# Designing a minibinder against a TAXI-family solute receptor

The target was a TRAP transporter solute receptor of the TAXI family, from Pseudomonadota.

Target sequence: MMKIRTLKAFVLAGMTCFAGSVQAQNLTLASGPSGGTWYPLGAALAKIIEEEIPGTRVSVVNGVTVANILGTNAGQYDLALSLSTSNVDAIEGVGDSFPATQDNIRGIVGFYPAPYQMAVSADSDIQTISDFSGKVINPGVVGGATDVLTHAILDLNGLSYDDMDRVERLSYADASMQLKDGHLDVFCGILSVPSGAITEAALGSGVRLIPMDEESISKLKEKNGGYVSVEIPGGTYKGQDEPVPAIGMNNVLIANADLDADLVEKITRAIVENAEKLHAVNAALNNFGPDTAANGIGAELHPGAAAYFGQQ

Starting binder sequence: MPRFRNFDDDDFDEALEEFMRRANRDDDFDELFEEFVREVAEESGLSPREAKRAFLKRMLGLRDDRFFRF

A model of the two together, with the target as the first chain:
């Protein structure tokens, strides 16, 4: 009698554990090009998930933000890296890339901001955005996020590109060199902190970042709720001793809405509770942790992520 | 109304591979994607919107453009 009950309990416990291990889960995580930050971030996330959730495999694929959102919404990707402001655009169905609302994406965590940065030479007489009148500026490629945001910021300050001496369309690398050489007055870019391009420009006589005013930040956040306030620390670049207020967007993880909530809770826990393993990927991730992870995603939390954060 | 060059599926795949090789340290690949879209649109006679749809279709492996109608 006692041997039979003991055997039943052992078999039940063994079957429960073995059943969990046998239900392998093959997830796809969309990242970015191999040379950018998103690909090694995706690889680190895949490793954390596989280590913390037995029986789960994560394949990392290349992508871009728009493809990642579209593929996640369609269920082609289980997980993807994205941008907070693009999530808002997608959910609202605005812009040329989103012909309809993308209502099957959900937020998991926010990793790090990419602030809009307006760099000038440390020797420059430019102090405020109003001083851009008559200057040579580089807002990047036509119709890119930097160009769109530069337009909006100038407009909020009573300026347009017609008030500039010249508007350049250089790559960040070329603009960095021209800023250092004195051929460009203002480098505009949406870049993680620290930026390689701005760090390179600073190797000469240093750079300063032009601050964003509170009213412009507030108005931009009203236009797209995915924008985040960022303070860029003093000393980030040679010549920039003071902290600088900025507007930016977050680099975030999203999931398909239909991904199992218990699995997503485990994924969210795995990522947040192993945040220190992500700090080594890139310096921009150094502040990622429990206190920041639920913020600035630009999409409704997945029920599993909401369950995790609601326990904390 | 000039006829533009025939920009077929192999041309889009080659352009996408070239884009992926241009990755850089400041993570401006979304900006580079928009630049490539505009360059292909100019070379092919497509609108920028049509060119972007073609690239997204190739990335996602979609056989029709149901996701891009509306």
């Amino acid at each position: 009698m006692m041997k039979i009950r003991t055997l039943k309990a052992f078999v039940l416990a063994g079957m429960t554990c073995f059943a969990g291990s046998v239900q392998a889960q093959n997830l796809t995580l969309a990242s970015g090009p191999s040379g950018g930050t998103w690909y090694p971030l995706g690889a680190a996330l895949a490793k954390i998930i596989e280590e913390e959730i037995p029986g789960t495999r994560v394949s990392v694929v290349n992508g871009v933000t728009v493809a990642n959102i579209l593929g996640t919404n369609a269920g082609q990707y289980d997980l993807a890296l994205s941008l907070s402001t693009s999530n808002v655009d997608a959910i609202e169905g605005v812009g040329d890339s989103f012909p309809a609302t993308q209502d099957n994406i959900r937020g998991i965590v926010g990793f790090y901001p990419a602030p809009y940065q307006m760099a000038v030479s440390a020797d420059s007489d430019i102090q405020t955005i109003s001083d851009f009148s008559g200057k040579v500026i580089n807002p990047g490629v036509v119709g890119g996020a930097t160009d769109v945001l530069t337009h909006a910021i100038l407009d909020l300050n009573g300026l347009s590109y017609d008030d500039m001496d010249r508007v350049e369309r250089l790559s960040y690398a070329d603009a960095s060199m021209q800023l250092k050489d004195g051929h460009l007055d203002v480098f505009c870019g949406i870049l993680s902190v620290p930026s390689g391009a701005i760090t390179e420009a600073a190797l000469g006589s240093g750079v300063r970042l032009i601050p964003m005013d509170e009213e412009s930040i507030s108005k931009l956040k009203e236009k797209n709720g995915g924008y985040v306030s960022v303070e860029i620390p003093g000393g980030t670049y040679k010549g920039q001793d003071e902290p600088v207020p900025a507007i930016g967007m977050n680099n975030v993880l999203i999931a398909n809405a239909d991904l199992d909530a218990d699995l997503v809770e485990k994924i969210t826990r795995a990522i947040v509770e192993n945040a220190e393993k992500l700090h080594a990927v890139n310096a921009a991730l150094n502040n990622f942790g429990p206190d920041t992870a639920a913020n600035g995603i630009g999409a409704e939390l997945h029920p599993g992520a909401a369950a995790y954060f609601g326990q904390q | 109304m000039p006829r533009f060059r025939n920009f077929d599926d192999d041309d889009f795949d080659e352009a996408l591979e070239e884009f992926m090789r241009r990755a850089n340290r400041d993570d401006d690949f979304d900006e580079l994607f928009e630049e490539f879209v505009r360059e292909v649109a100019e070379e092919s006679g497509l609108s920028p919107r049509e060119a972007k749809r073609a690239f997204l279709k190739r990335m996602l492996g979609l056989r029709d453009d149901r996701f891009f109608r509306f």

All structures and binding changes described here were predicted by computation, and none was observed in an experiment.

## Round 1: F19Y, D26N, F29R and D30L

The binder substitutions F19Y, D26N, F29R and D30L together ranked far lower than the starting design, which remained the reference, the best design so far. The variant could not be placed reliably, so only the old contacts offered clues.

Binder F19 had rested against target V64, and the loop residue D26 had hydrogen-bonded to target S195, G196 and A197. In helix 2, F29 had packed against target P33, W38 and V64, while D30 had hydrogen-bonded to target T65. Arginine would bring charge to a nonpolar patch, and a leucine side chain cannot form hydrogen bonds. Either could have been costly, but their effects were not separable here.

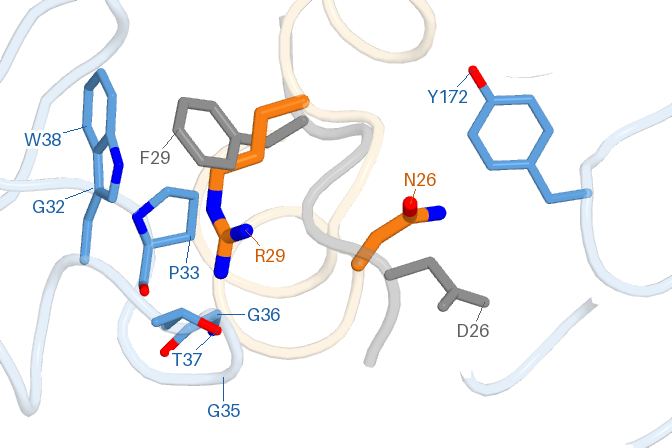
F29R and D26N, overlaid on the earlier pose near target P33, T37, W38 and Y172, with old side chains gray, new ones orange and target residues blue. Only one of the repeated predictions is pictured each time, with dashes for its possible hydrogen bonds; a bond that most other predictions lack is treated as absent in the text.

## Round 2: N24E

N24E, in binder helix 1, was predicted to stabilize the complex, and this variant became the reference. Asparagine had only grazed target G35 and G36, and glutamate made similarly faint contact with target S34 and G35. Binder M20 also lost its packing against target P33. These contacts did not explain the gain.

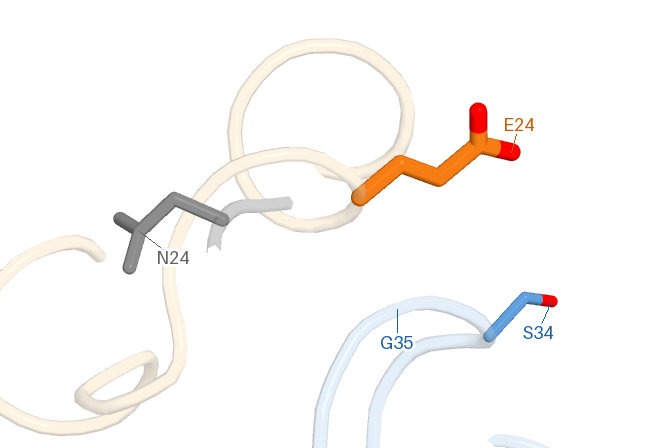
N24E beside target S34 and G35, with the old binder overlaid on the new pose.

## Round 3: D27E

D27E, in the loop between binder helices 1 and 2, left the ranking about the same and was not kept. Aspartate had brushed target G36 and T37, whereas glutamate packed against target L191. Its extra methylene offered more reach with the same charge, but the new contact brought no clear predicted benefit.

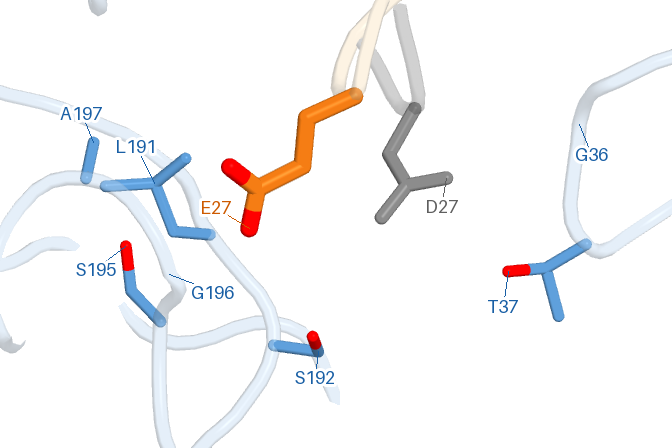
D27E with target G36, T37, L191 and nearby residues.

## Round 4: R38H

The predicted effect of R38H, in binder helix 2, was roughly neutral, so the reference stood. Arginine had packed against V142 in a target loop, which the shorter histidine hardly reached. This suggested that neither arginine's length nor its positive charge was essential here.

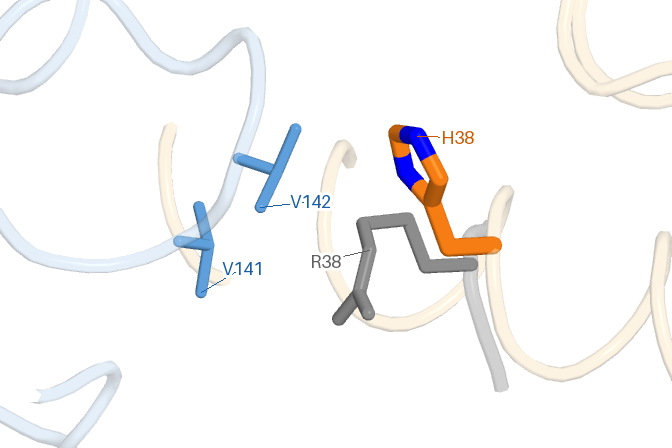
R38H next to target V141 and V142.

## Round 5: E34M

E34M, also in binder helix 2, was predicted to destabilize the complex and was set aside. Glutamate had skimmed target G144, while methionine skimmed target V141. Elsewhere, binder F68 gained packing against target L70. Methionine can suit a valine neighbor, but so light a touch may not have repaid the loss of a well-solvated charged group.

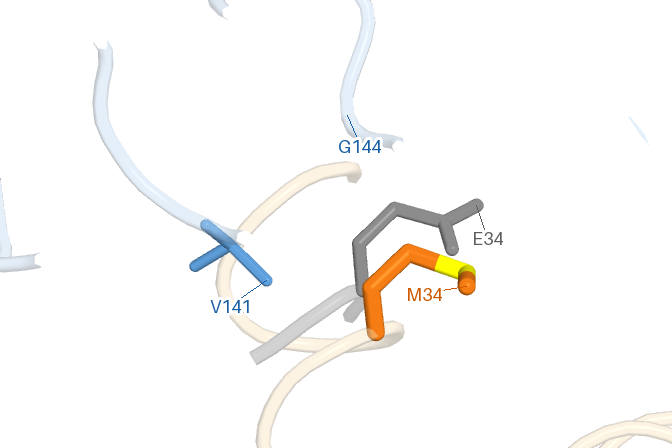
E34M near target V141 and G144.

## Round 6: E31D

With E31D in helix 2, the binder ranked about level with the reference, which was retained. Glutamate had hydrogen-bonded to the side chain and backbone of target T146. Aspartate kept a bond to T146, bonded to the backbone of target A145 and packed against target V141 and G144. Binder F68 again picked up target L70. Carboxylates readily accept hydrogen bonds from hydroxyls and backbone amides, and either length apparently served this site.

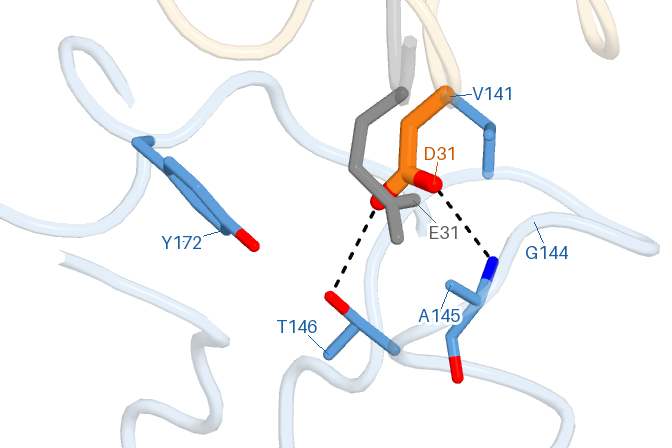
E31D among target V141, G144, A145, T146 and Y172.

## Round 7: L62V

L62V, in the loop after binder helix 3, had a positive predicted effect and joined N24E in the reference. Both leucine and valine made only marginal contact with target Q76. The gains appeared elsewhere: binder M20 regained target P33, and binder F68 packed against target L70 and A74. The smaller, beta-branched valine may have acted indirectly by changing how the binder's tail settled.

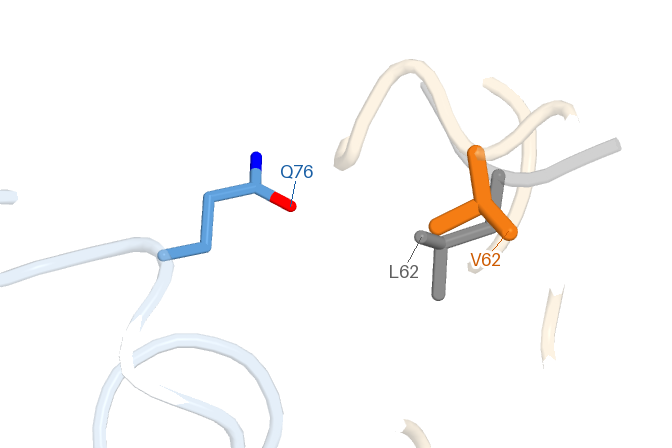
L62V beside target Q76.

## Round 8: F29Y, E34A, E35D and R49D

Together, binder substitutions F29Y, E34A, E35D and R49D were predicted to destabilize the complex greatly, and none was kept. Y29 retained the packing against target P33 and W38 but lost V64. A34 stayed peripheral, and D35 still met target V141. In helix 3, R49 had packed against target P99, whereas D49 lay close to the like charge of target D96.

Other contacts shifted both ways, with binder E31 and F67 gaining some and L56, L60 and F68 losing some. Charge repulsion and a hydroxyl in the nonpolar patch were plausible causes of the drop, though neither was tested alone.

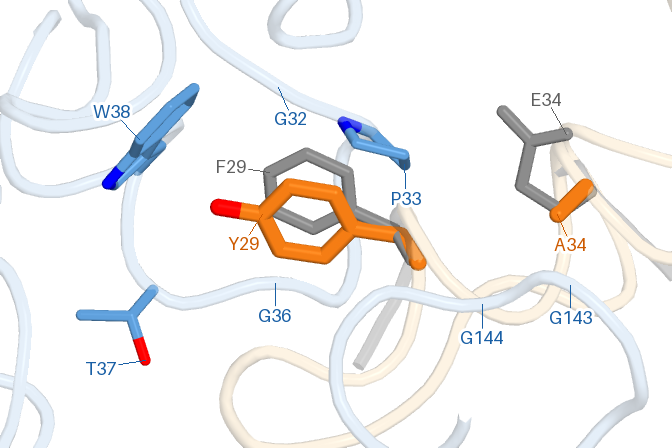
F29Y and E34A with target P33, W38, G143, G144 and their neighbors.

## Round 9: M20Y

M20Y, in binder helix 1, made little difference to the ranking, and the reference was unchanged. Tyrosine packed against target P33 and N62, just as methionine had. Farther away, binder F67 gained target A74 while binder L56 lost target L70. In this background, the ring seemed to do much the same job as the flexible methionine.

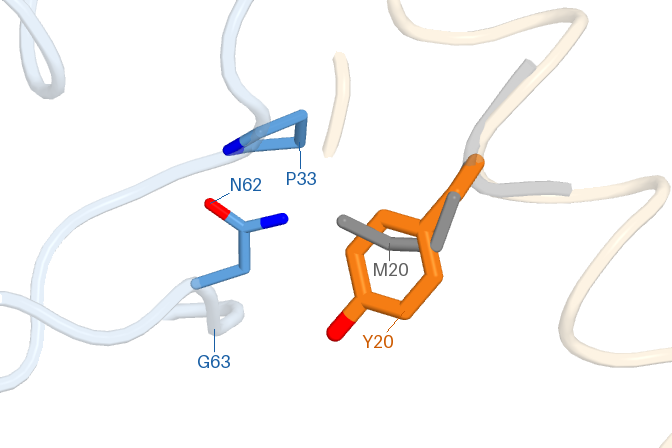
M20Y near target P33, N62 and G63.

## Round 10: D30V

The predicted effect of D30V, in binder helix 2, was strongly negative, and the reference kept its aspartate. D30 had hydrogen-bonded to both the backbone and side chain of target T65. The valine variant yielded no dependable binding arrangement. Like leucine in round 1, valine has no side-chain acceptor, so these bonds probably helped anchor the binder.

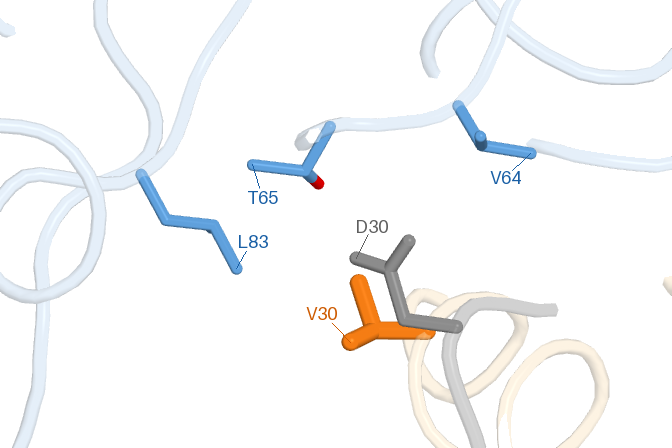
D30V with target V64, T65 and L83.

## Round 11: L16I, M20Y, E34M and R38H

The binder carrying L16I, M20Y, E34M and R38H ranked higher and became the reference. Position 16, in helix 1, had no persistent target contact before or after. Y20 kept the packing against target P33 and N62 and added a hydrogen bond to the backbone of target G63. M34 packed against target V141, which glutamate had only brushed, and H38 preserved arginine's packing and backbone hydrogen bond at target V142. Binder E31 also gained target Y172, while binder L60 lost its packing against target Q76.

Tried singly on earlier references, M20Y and R38H had been neutral and E34M unfavorable. Their fuller contacts here suggested that the surrounding sequence mattered, but no substitution could take sole credit.

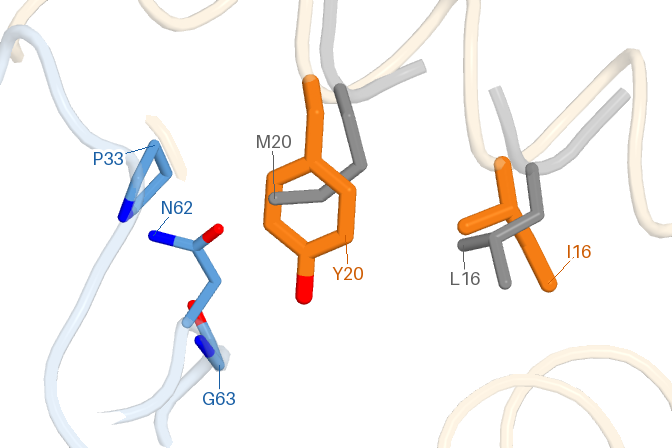
M20Y and L16I, shown with target P33, N62 and G63.

## Round 12: E24N, F33I, K52L and R69Q

Combining E24N, F33I, K52L and R69Q in the binder had a negative predicted effect, so the reference stood. N24 gained hydrogen bonds to the backbone of target S34 and G35, and binder M34 gained packing against target G143.

Against that, I33 in helix 2 scarcely reached target V64, where phenylalanine had packed. In helix 3, L52 touched target S97 but could not supply lysine's hydrogen bond. In the tail, Q69 only grazed target P99 and A100, whereas R69 had packed against A100 and bonded through its own backbone to target Q102. These losses may have outweighed the gains, and round 2 had already favored glutamate over asparagine at position 24.

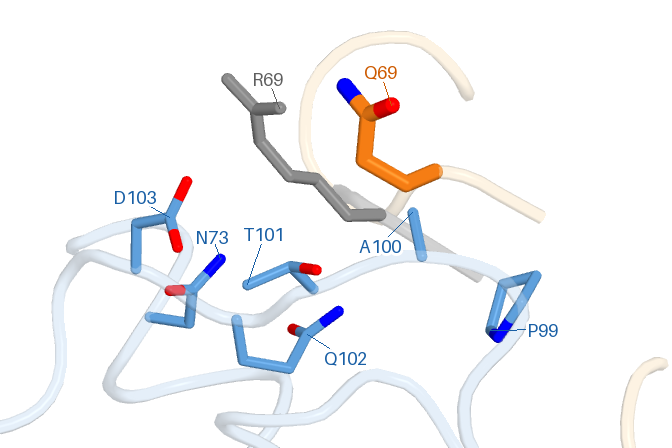
R69Q near target P99, A100, Q102 and surrounding residues.

## Round 13: Y20M

The binder reversion Y20M ranked lower, and tyrosine stayed in the reference. Methionine still packed against target P33 and N62, but the hydrogen bond to target G63 disappeared. Binder L56 lost target L70 and binder F68 lost target A74 and Q76, although binder F70 gained target P99. Read alongside round 9, this suggested that tyrosine helped when the rest of the binder positioned it to bond with G63.

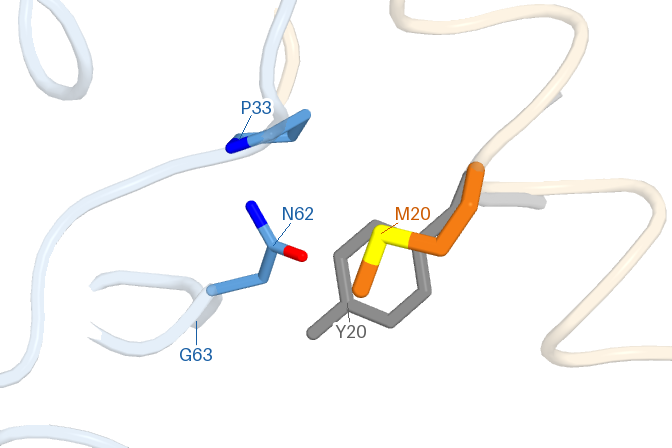
Y20M beside target P33, N62 and G63.

## Round 14: E24F, K52Q, M59Q and F68S

E24F, K52Q, M59Q and F68S in the binder were jointly predicted to destabilize the complex and were not adopted. F24 packed against target P33 and G35 and formed a main-chain hydrogen bond with G35, which glutamate had only skimmed. Q52 preserved the bond to target S97. In helix 3, Q59 traded methionine's packing against target V64 for hydrogen bonds to target N62 and Y77. S68 gave up the phenylalanine's contacts with target L70, A74 and Q76.

Elsewhere, binder Y20 and D26 gained contacts while A23, E31 and H38 lost some. The new polar contacts may not have compensated for the lost nonpolar packing, although no single cause was isolated.

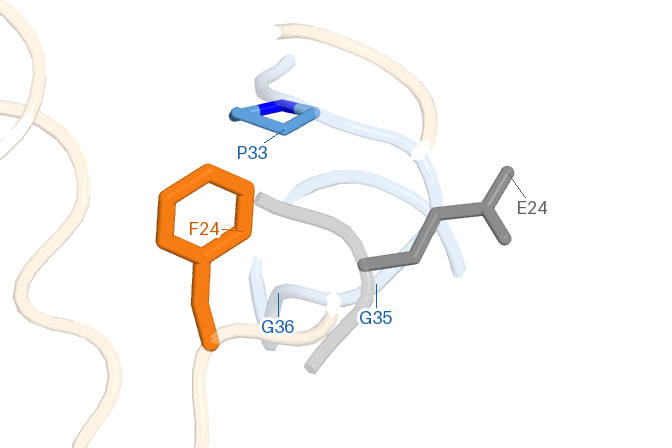
E24F near target P33, G35 and G36, with the old binder overlaid on the new pose.

## The final design

The best design came from round 11. It carried L16I, M20Y, N24E, E34M, R38H and L62V, ranked far higher than the start and had a confidently predicted interface.

Final binder sequence: MPRFRNFDDDDFDEAIEEFYRRAERDDDFDELFMEFVHEVAEESGLSPREAKRAFLKRMLGVRDDRFFRF

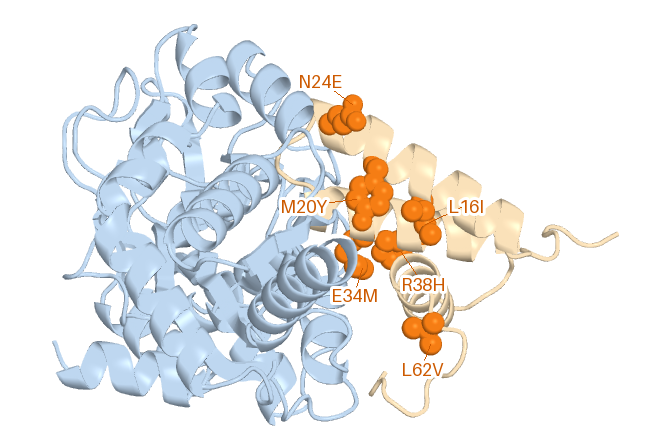
The final complex, with the target pale blue, the binder pale orange and side chains that differ from the start as orange spheres.

## What the predictions favored

The predictions favored carboxylates in binder helix 2: aspartate at position 30 for target T65, and glutamate or aspartate at 31 for target T146. Around them, large nonpolar side chains carried the packing. Binder F19, F29, F33 and M59 gathered around target V64, while binder L56, L60 and F68 covered the target helix bearing A67, L70 and A74. None of these nonpolar residues was substituted alone, so their individual importance remained an inference.

At the edges, the preferred binder residues were E24, V62 and, where it could bond to target G63, Y20. Position 38 accepted arginine or histidine, and methionine at 34 featured in an improvement only with other substitutions.

The clearest thing to avoid was a nonpolar residue at binder position 30. Combined substitutions also argued, less directly, against added polarity or charge at 29, an acid at 49 near target D96, and smaller or polar replacements at 33, 59 and 68.